# Designing a minibinder against a bacterial polyketide cyclase / dehydrase

The starting design is an 84-residue minibinder that rests its second helix against a bacterial protein of the polyketide cyclase / dehydrase and lipid transport family.

Target: MTDIVTVTENGRYRLHLERRLHHNCDEVWRVLRRLHPECVGTGMACRARPPNLLEYACGEIVLRWDITSDGHSRSVLRFSHCCPSRQDGIEEMGWWLTELDVLGELLDGVNVTDFRRRAEDMIDRCRRAFE

Starting design: GRQTLVLPKSNARLRIRAYEKVRERFGAENVPVLRVQDNTGELAGTTTVWGEFRKMSRKKFFREIRILLVEVMQEMAANGEDLD

Here is the predicted structure of the unmutated complex.
């Protein structure tokens, strides 16, 4: 598992998260699309190449998911997100780490509870890590 | 302000149920109006109307939607309902 946070010279915060899943790309794609509905509107662009790529922009922010095969009934889910500031980046990291854990739990058929509280706890952990 | 989200018919039951929960939680006047794309007319006009997110940013809205989608998915599965 390689979850990486980098800071660019311009103070932007780049998040790269990865999950190794015991599900093929089509299964992961199906759950991903249930959680991330297509968005239509001014300033939004969406690119989808099922079952491997979902990318969309909201203003200056681009969100990207890549799903690649890792053998039979296995895949690697990669998420990337670029934030304008360090403070935003800490909250986004805590939030997205939790969202990816939840995605994996849904795939595994695990009952998900306390999503919001788990995200808030993870944000606090991320804040302490950057103190 | 009022926002209209255009969603593919796929997963419509799930998304409508989750959106109804968002409306109940935050008040109908504070969330976008959900519209389901008509799959019988793939080019049928669905109007996307973007309004003002005065009480809820776009980012927060989609996060609240995902939280409720997880809850609804689990409820529908427990009841034997089709997610698609």
């Amino acid at each position: 598992m390689t979850d990486i946070v980098t800071v660019t010279e311009n103070g932007r915060y780049r998040l790269h998260l990865e999950r190794r899943l015991h599900h093929n790309c089509d299964e992961v794609w199906r759950v991903l699309r249930r959680l991330h509905p297509e968005c239509v509107g001014t300033g939004m662009a969406c690119r989808a190449r099922p079952p491997n790529l979902l990318e969309y922009a909201c203003g200056e922010i681009v969100l990207r998911w890549d799903i690649t095969s890792d053998g039979h009934s296995r895949s690697v889910l990669r998420f990337s997100h670029c934030c304008p500031s360090r403070q935003d980046g800490i909250e986004e990291m805590g939030w997205w780490l939790t969202e990816l854990d939840v995605l994996g739990e849904l795939l595994d058929g695990v009952n998900v509870t306390d999503f919001r509280r788990r995200a808030e706890d993870m944000i606090d952990r991320c804040r302490r890590a950057f103190e | 302000g009022r926002q209209t989200l255009v969603l593919p018919k796929s997963n419509a039951r799930l998304r409508i149920r989750a959106y109804e929960k968002v409306r109940e939680r935050f008040g109908a006047e504070n969330v976008p109006v959900l519209r389901v794309q008509d799959n019988t007319g793939e080019l049928a006009g669905t109007t996307t109307v973007w309004g003002e997110f005065r009480k809820m940013s776009r980012k927060k809205f989609f996060r609240e939607i995902r939280i409720l989608l997880v809850e609804v998915m689990q409820e529908m599965a427990a009841n034997g309902e089709d997610l698609d």

Along helix 2, binder I67 and V70 meet a largely nonpolar target surface that includes W95, V102 and F115, while K59, R63 and R66 pair with target glutamates. Strand 1, helix 1 and the tail contact the target between R33 and V40.

All structures here are predicted, and every verdict on binding comes from computation on them, not from measurement. Each design is compared with the template, the best design so far. Mutated residues always belong to the binder.

## Design 1: A77->K

A77, on helix 2, has no stable contact with the target. Lysine here is predicted to be harmless, and the template stays. K77 finds no steady partner either, which probably explains the indifference.

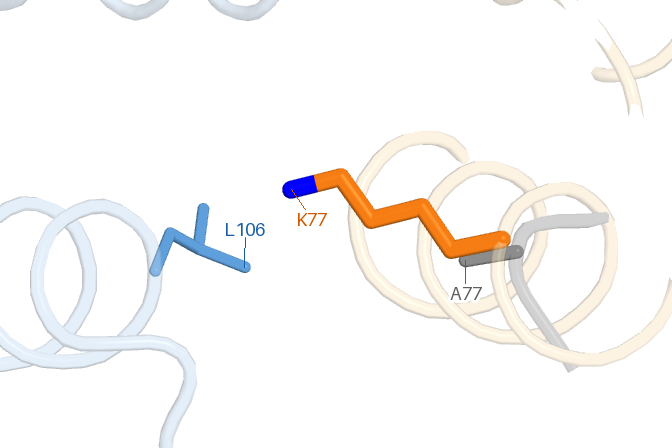
A77->K near target L106, with the old side chain in gray, the new one in orange and target residues in blue. Only one of the repeated predictions is pictured each time, with dashes for its possible hydrogen bonds; only those that persist from model to model count as bonds in the text.

## Design 2: K59->Q

K59, on helix 2, forms a salt bridge with target E92. Removing its charge is predicted to be harmless but brings no gain. Q59 lies against target C58 instead, suggesting that this salt bridge is dispensable.

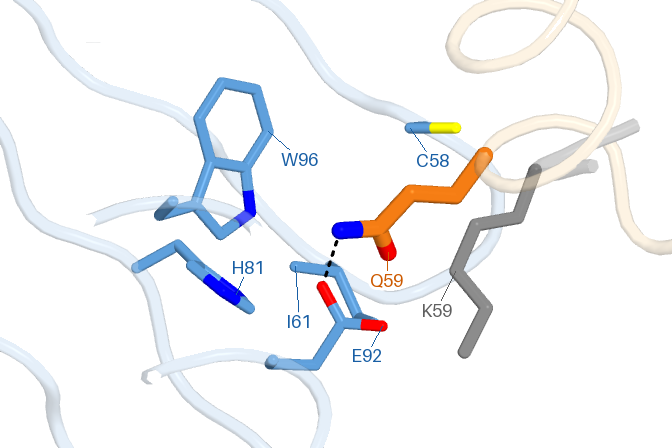
K59->Q among target C58, E92 and W96.

## Design 3: R63->K

R63, a turn further along, pairs with target E92 and leans on W95. The swap is predicted to be harmless, leaving the template unchanged. Lysine keeps both interactions, apparently because it also carries a positive charge on a long aliphatic stem.

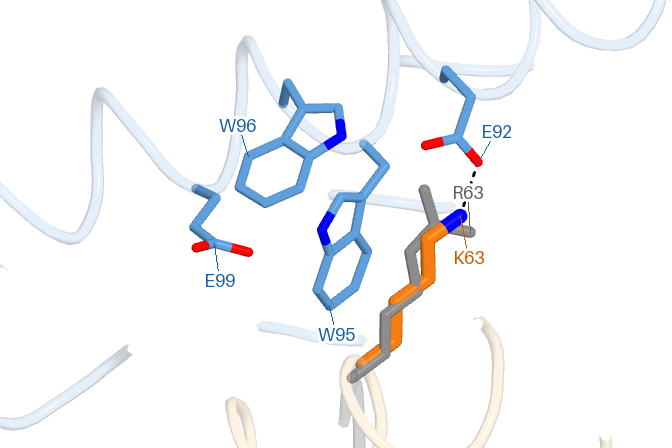
R63->K beside target E92 and W95.

## Design 4: R15->M

On helix 1, R15 hydrogen-bonds to the backbone of target R33 and rests against P37. Methionine is predicted to be helpful, and this design becomes the template. M15 gives up the hydrogen bond but keeps the proline contact, while binder M73 gains contact with target L35. A neutral, nonpolar chain may suit the proline ring better and spare the binder a positive charge near target R33 and R34.

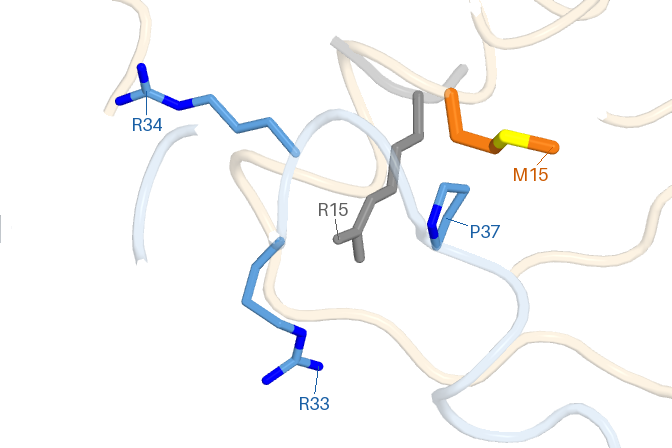
R15->M with target R33, R34 and P37.

## Design 5: Q74->I

Q74, on helix 2, contacts target N111 and V112 and hydrogen-bonds to the V112 backbone. The mutation is predicted to be very harmful and is discarded. No reliable bound arrangement emerges, so new contacts cannot be described. Isoleucine's side chain cannot hydrogen-bond, which is a plausible cause.

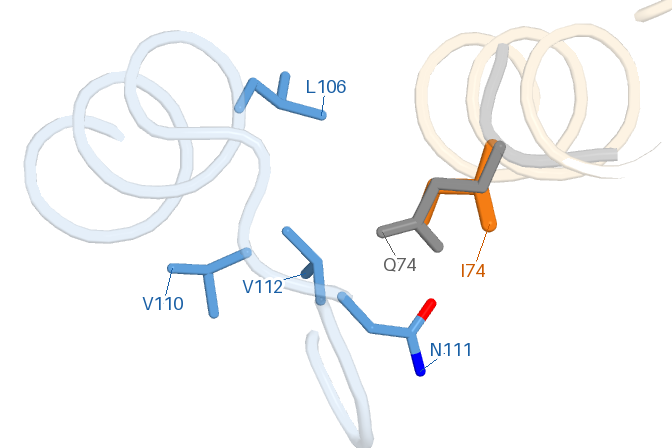
Q74->I, overlaid on the template's pose, near target L106, N111 and V112.

## Design 6: N11->E

N11, on helix 1, only grazes target R33 and R34. Glutamate is predicted to be helpful and joins M15 in the template. E11 lies along target R33 and forms a salt bridge with it. The gain likely comes from offering an opposite charge to this basic patch.

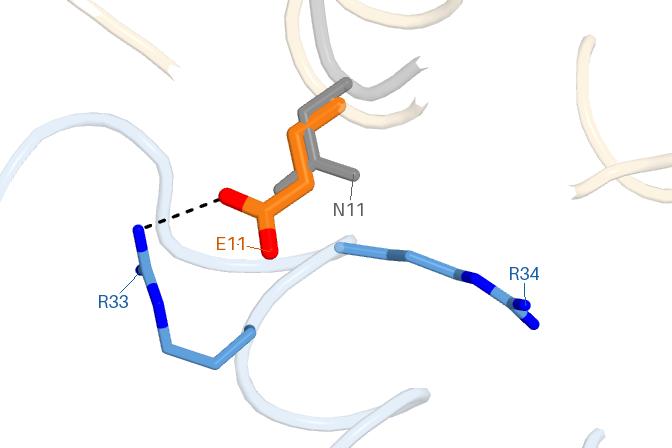
N11->E beside target R33 and R34.

## Design 7: Q74->L

In the current template, Q74 touches target L106, N111 and V112 and retains its hydrogen bond to the V112 backbone. Leucine is predicted to be severely harmful and is rejected. L74 touches only V112, and binder E11 loses its salt bridge with target R33. Both nonpolar replacements fare badly despite their different branching, which points to the glutamine amide as an anchor.

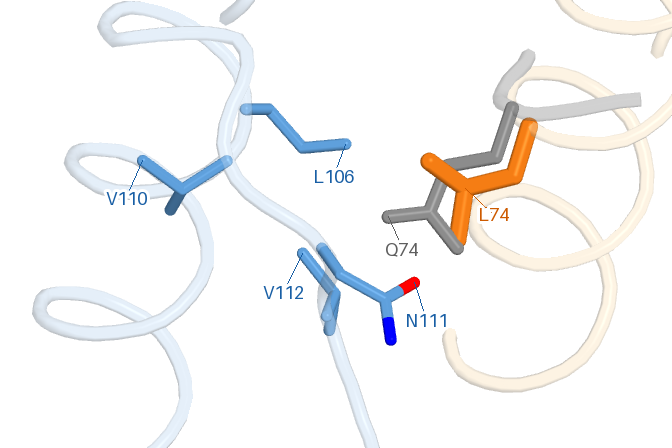
Q74->L with target L106, N111 and V112.

## Design 8: L83->N

L83, in the binder's tail, lies against target R34. This mutation is predicted to be harmful, so leucine stays. N83 has no lasting contact with the target. Arginine's stem offers a nonpolar surface, which a short polar side chain probably covers poorly.

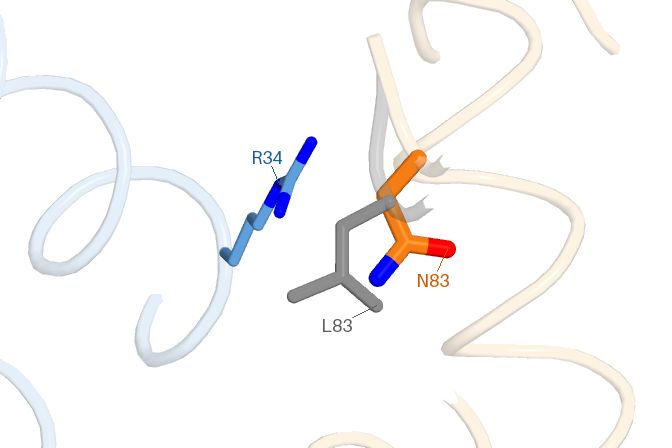
L83->N next to target R34.

## Design 9: I67->F

I67, in the middle of helix 2, nestles against target W95, F115 and R116. Phenylalanine is predicted to be harmful and is not kept. F67 touches the same residues, so the contacts do not explain the loss. The rigid ring may simply be too bulky.

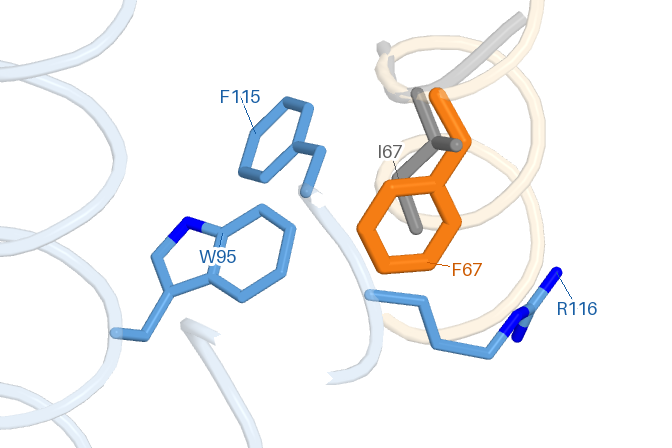
I67->F among target W95, F115 and R116.

## Design 10: L7->R

L7, on strand 1, covers target P37 and V40. Arginine here is predicted to be harmful, and the template stands. R7 abandons that packing and brings its charge close to target R33, which loses its salt bridge with binder E11. Repulsion and lost nonpolar contact probably both contribute.

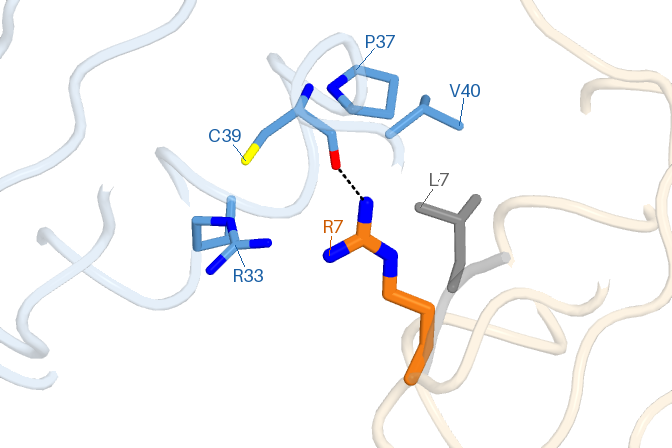
L7->R near target R33, P37 and V40.

## Design 11: I65->L

I65, on helix 2, makes no consistent target contact. Its isomer is predicted to be harmless, though no better, and is not adopted. L65 merely brushes target P37, probably too lightly to matter.

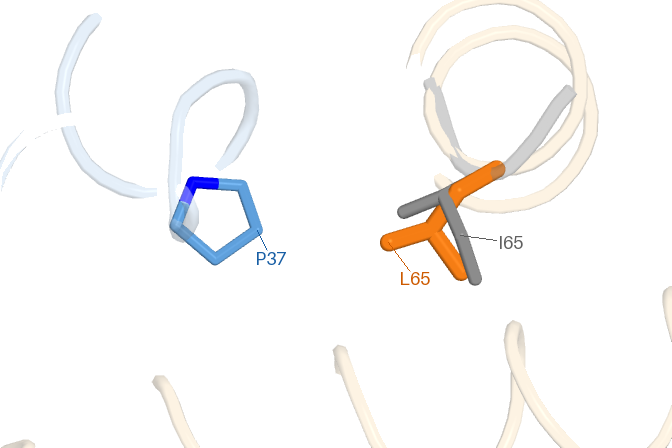
I65->L beside target P37.

## Design 12: T4->G

T4, on strand 1, makes only glancing contact with target V40. Removing its side chain is predicted to be harmless, and the template keeps threonine. G4 has no steady partner, but there was apparently little to lose.

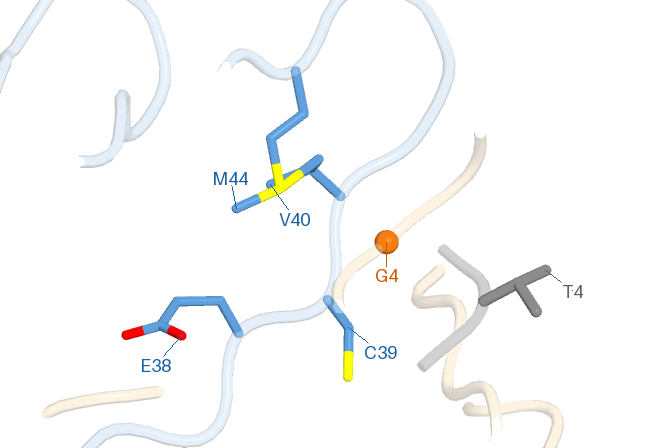
T4->G, with the template overlaid on the new pose, near target E38, V40 and M44.

## Design 13: V22->L, L68->F and A77->K

V22 sits on helix 1, and L68 and A77 on helix 2. None has a stable target contact. Together the mutations are predicted to be helpful, and all three enter the template.

L22 still makes no steady contact, while F68 skims target R116 and K77 skims L106. Elsewhere, binder Q3 hydrogen-bonds to the backbone of target T42, binder T4 settles against T42, and binder R25 meets target R116. The larger side chains may adjust how the binder sits. No single mutation can be credited, and A77->K alone made no difference on the starting design.

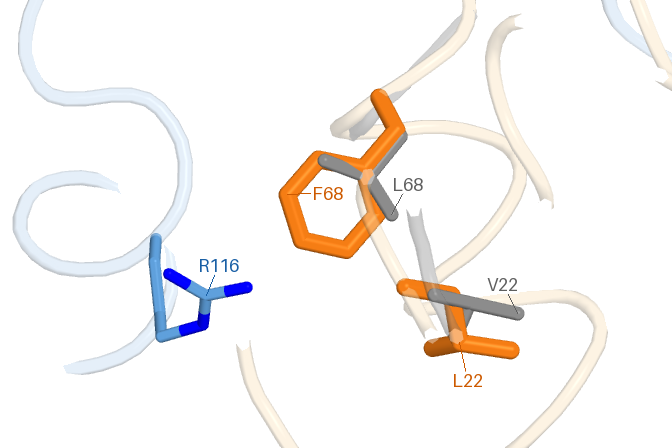
L68->F and V22->L, shown with target R116.

## Design 14: E24->K

E24, on helix 1, has no steady target partner. Reversing its charge is predicted to be harmful, so glutamate stays. K24 also lacks a partner, yet binder Q3 and T4 release target T42, and binder R58 leaves target M44. The effect seems indirect, and its cause is unclear.

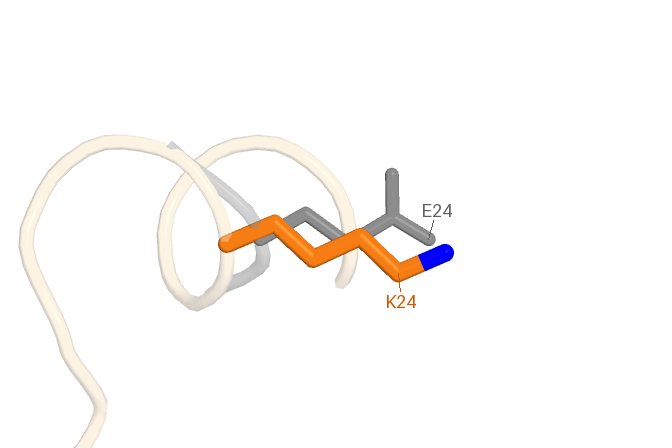
E24->K, with no target residue close enough to draw.

## Design 15: R2->E

R2, at the start of strand 1, likewise makes no lasting target contact. Glutamate is predicted to be harmful and is dropped. E2 gains no partner, and the neighboring Q3 and T4 lose hold of target T42. The charge reversal may unsettle the strand's position.

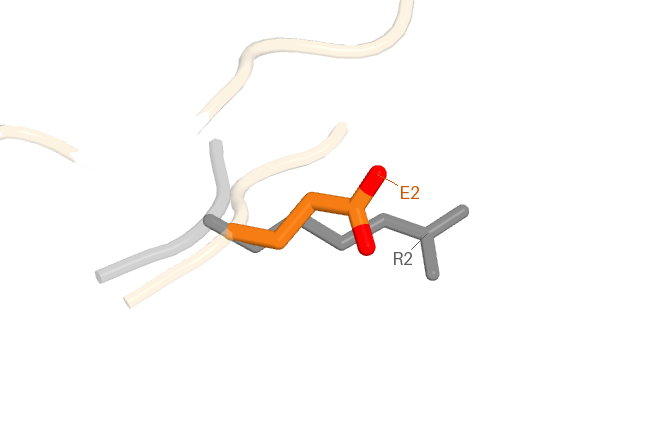
R2->E, with no target residue in range.

## Design 16: D82->S

D82, in the tail, does not steadily engage the target. Serine is predicted to be harmless, without displacing the template. S82 is equally uninvolved, so this charge appears unimportant to the interface.

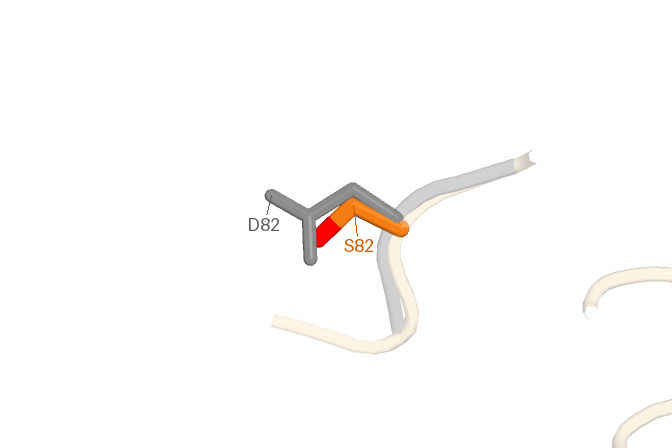
D82->S, with no target residue near enough to show.

## Design 17: K55->G

K55 lies in a loop and has no stable target contact. The change is predicted to be harmless but is not carried forward. G55 makes no steady contact either. Binder Q3 gains target G41, while binder L5 and R58 lose target E38 and M44, with no apparent net effect.

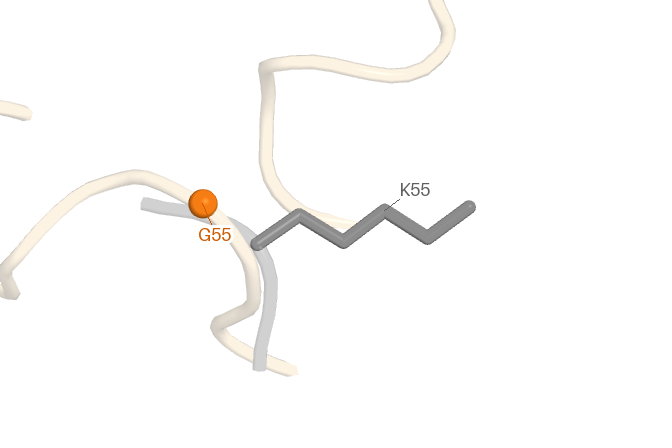
K55->G, with no target residue within drawing distance.

## Design 18: E42->D

Binder E42, another loop residue, has no consistent target partner. Shortening it is predicted to be harmless, and the template is retained. D42 keeps the charge and stays out of the interface, which likely explains the result.

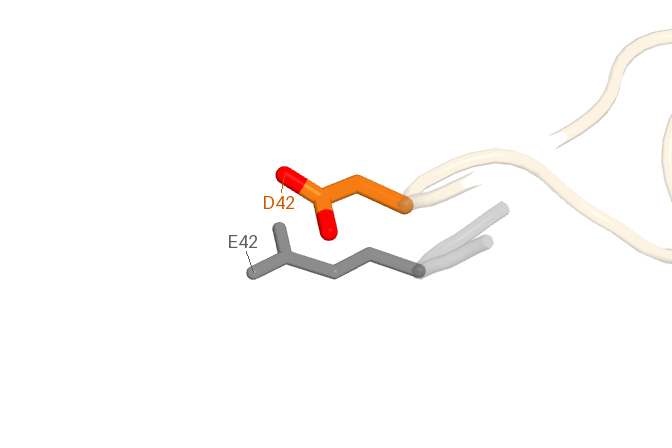
E42->D, with no target residue close by.

## The resulting binder

Design 13 is the best overall, carrying N11->E, R15->M, V22->L, L68->F and A77->K. Its interface is modelled with confidence, and it is predicted to bind far better than the starting design.

Final design: GRQTLVLPKSEARLMIRAYEKLRERFGAENVPVLRVQDNTGELAGTTTVWGEFRKMSRKKFFREIRIFLVEVMQEMKANGEDLD

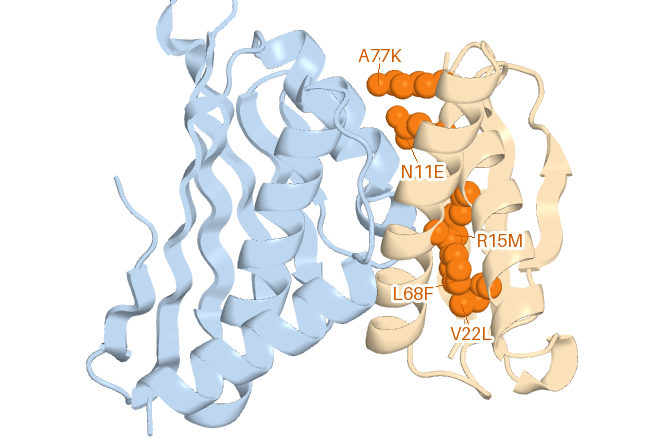
The whole final complex, with the target in pale blue, the binder in pale orange and the mutated side chains as orange spheres.

## What this target wants

On helix 2, the predictions favor glutamine at binder position 74, hydrogen-bonded to the backbone of target V112, and isoleucine over phenylalanine at 67, against target W95 and F115. Binder V70 extends this nonpolar contact and R66 pairs with target E38 and E99, although neither was varied. Arginine or lysine serves at 63, opposite target E92, whereas the charge at 59 seems optional.

Around target R33 to V40, the predictions favor glutamate at binder position 11 and nonpolar side chains at 7, 15 and 83. They also favor keeping L22, F68 and K77 as a set, with strand 1 resting on target T42.

The changes to avoid, by these predictions, are aliphatic replacements for binder Q74, positive charge near target R33, a short polar residue at 83, and charge reversals at binder R2 and E24, even though neither has a steady target contact.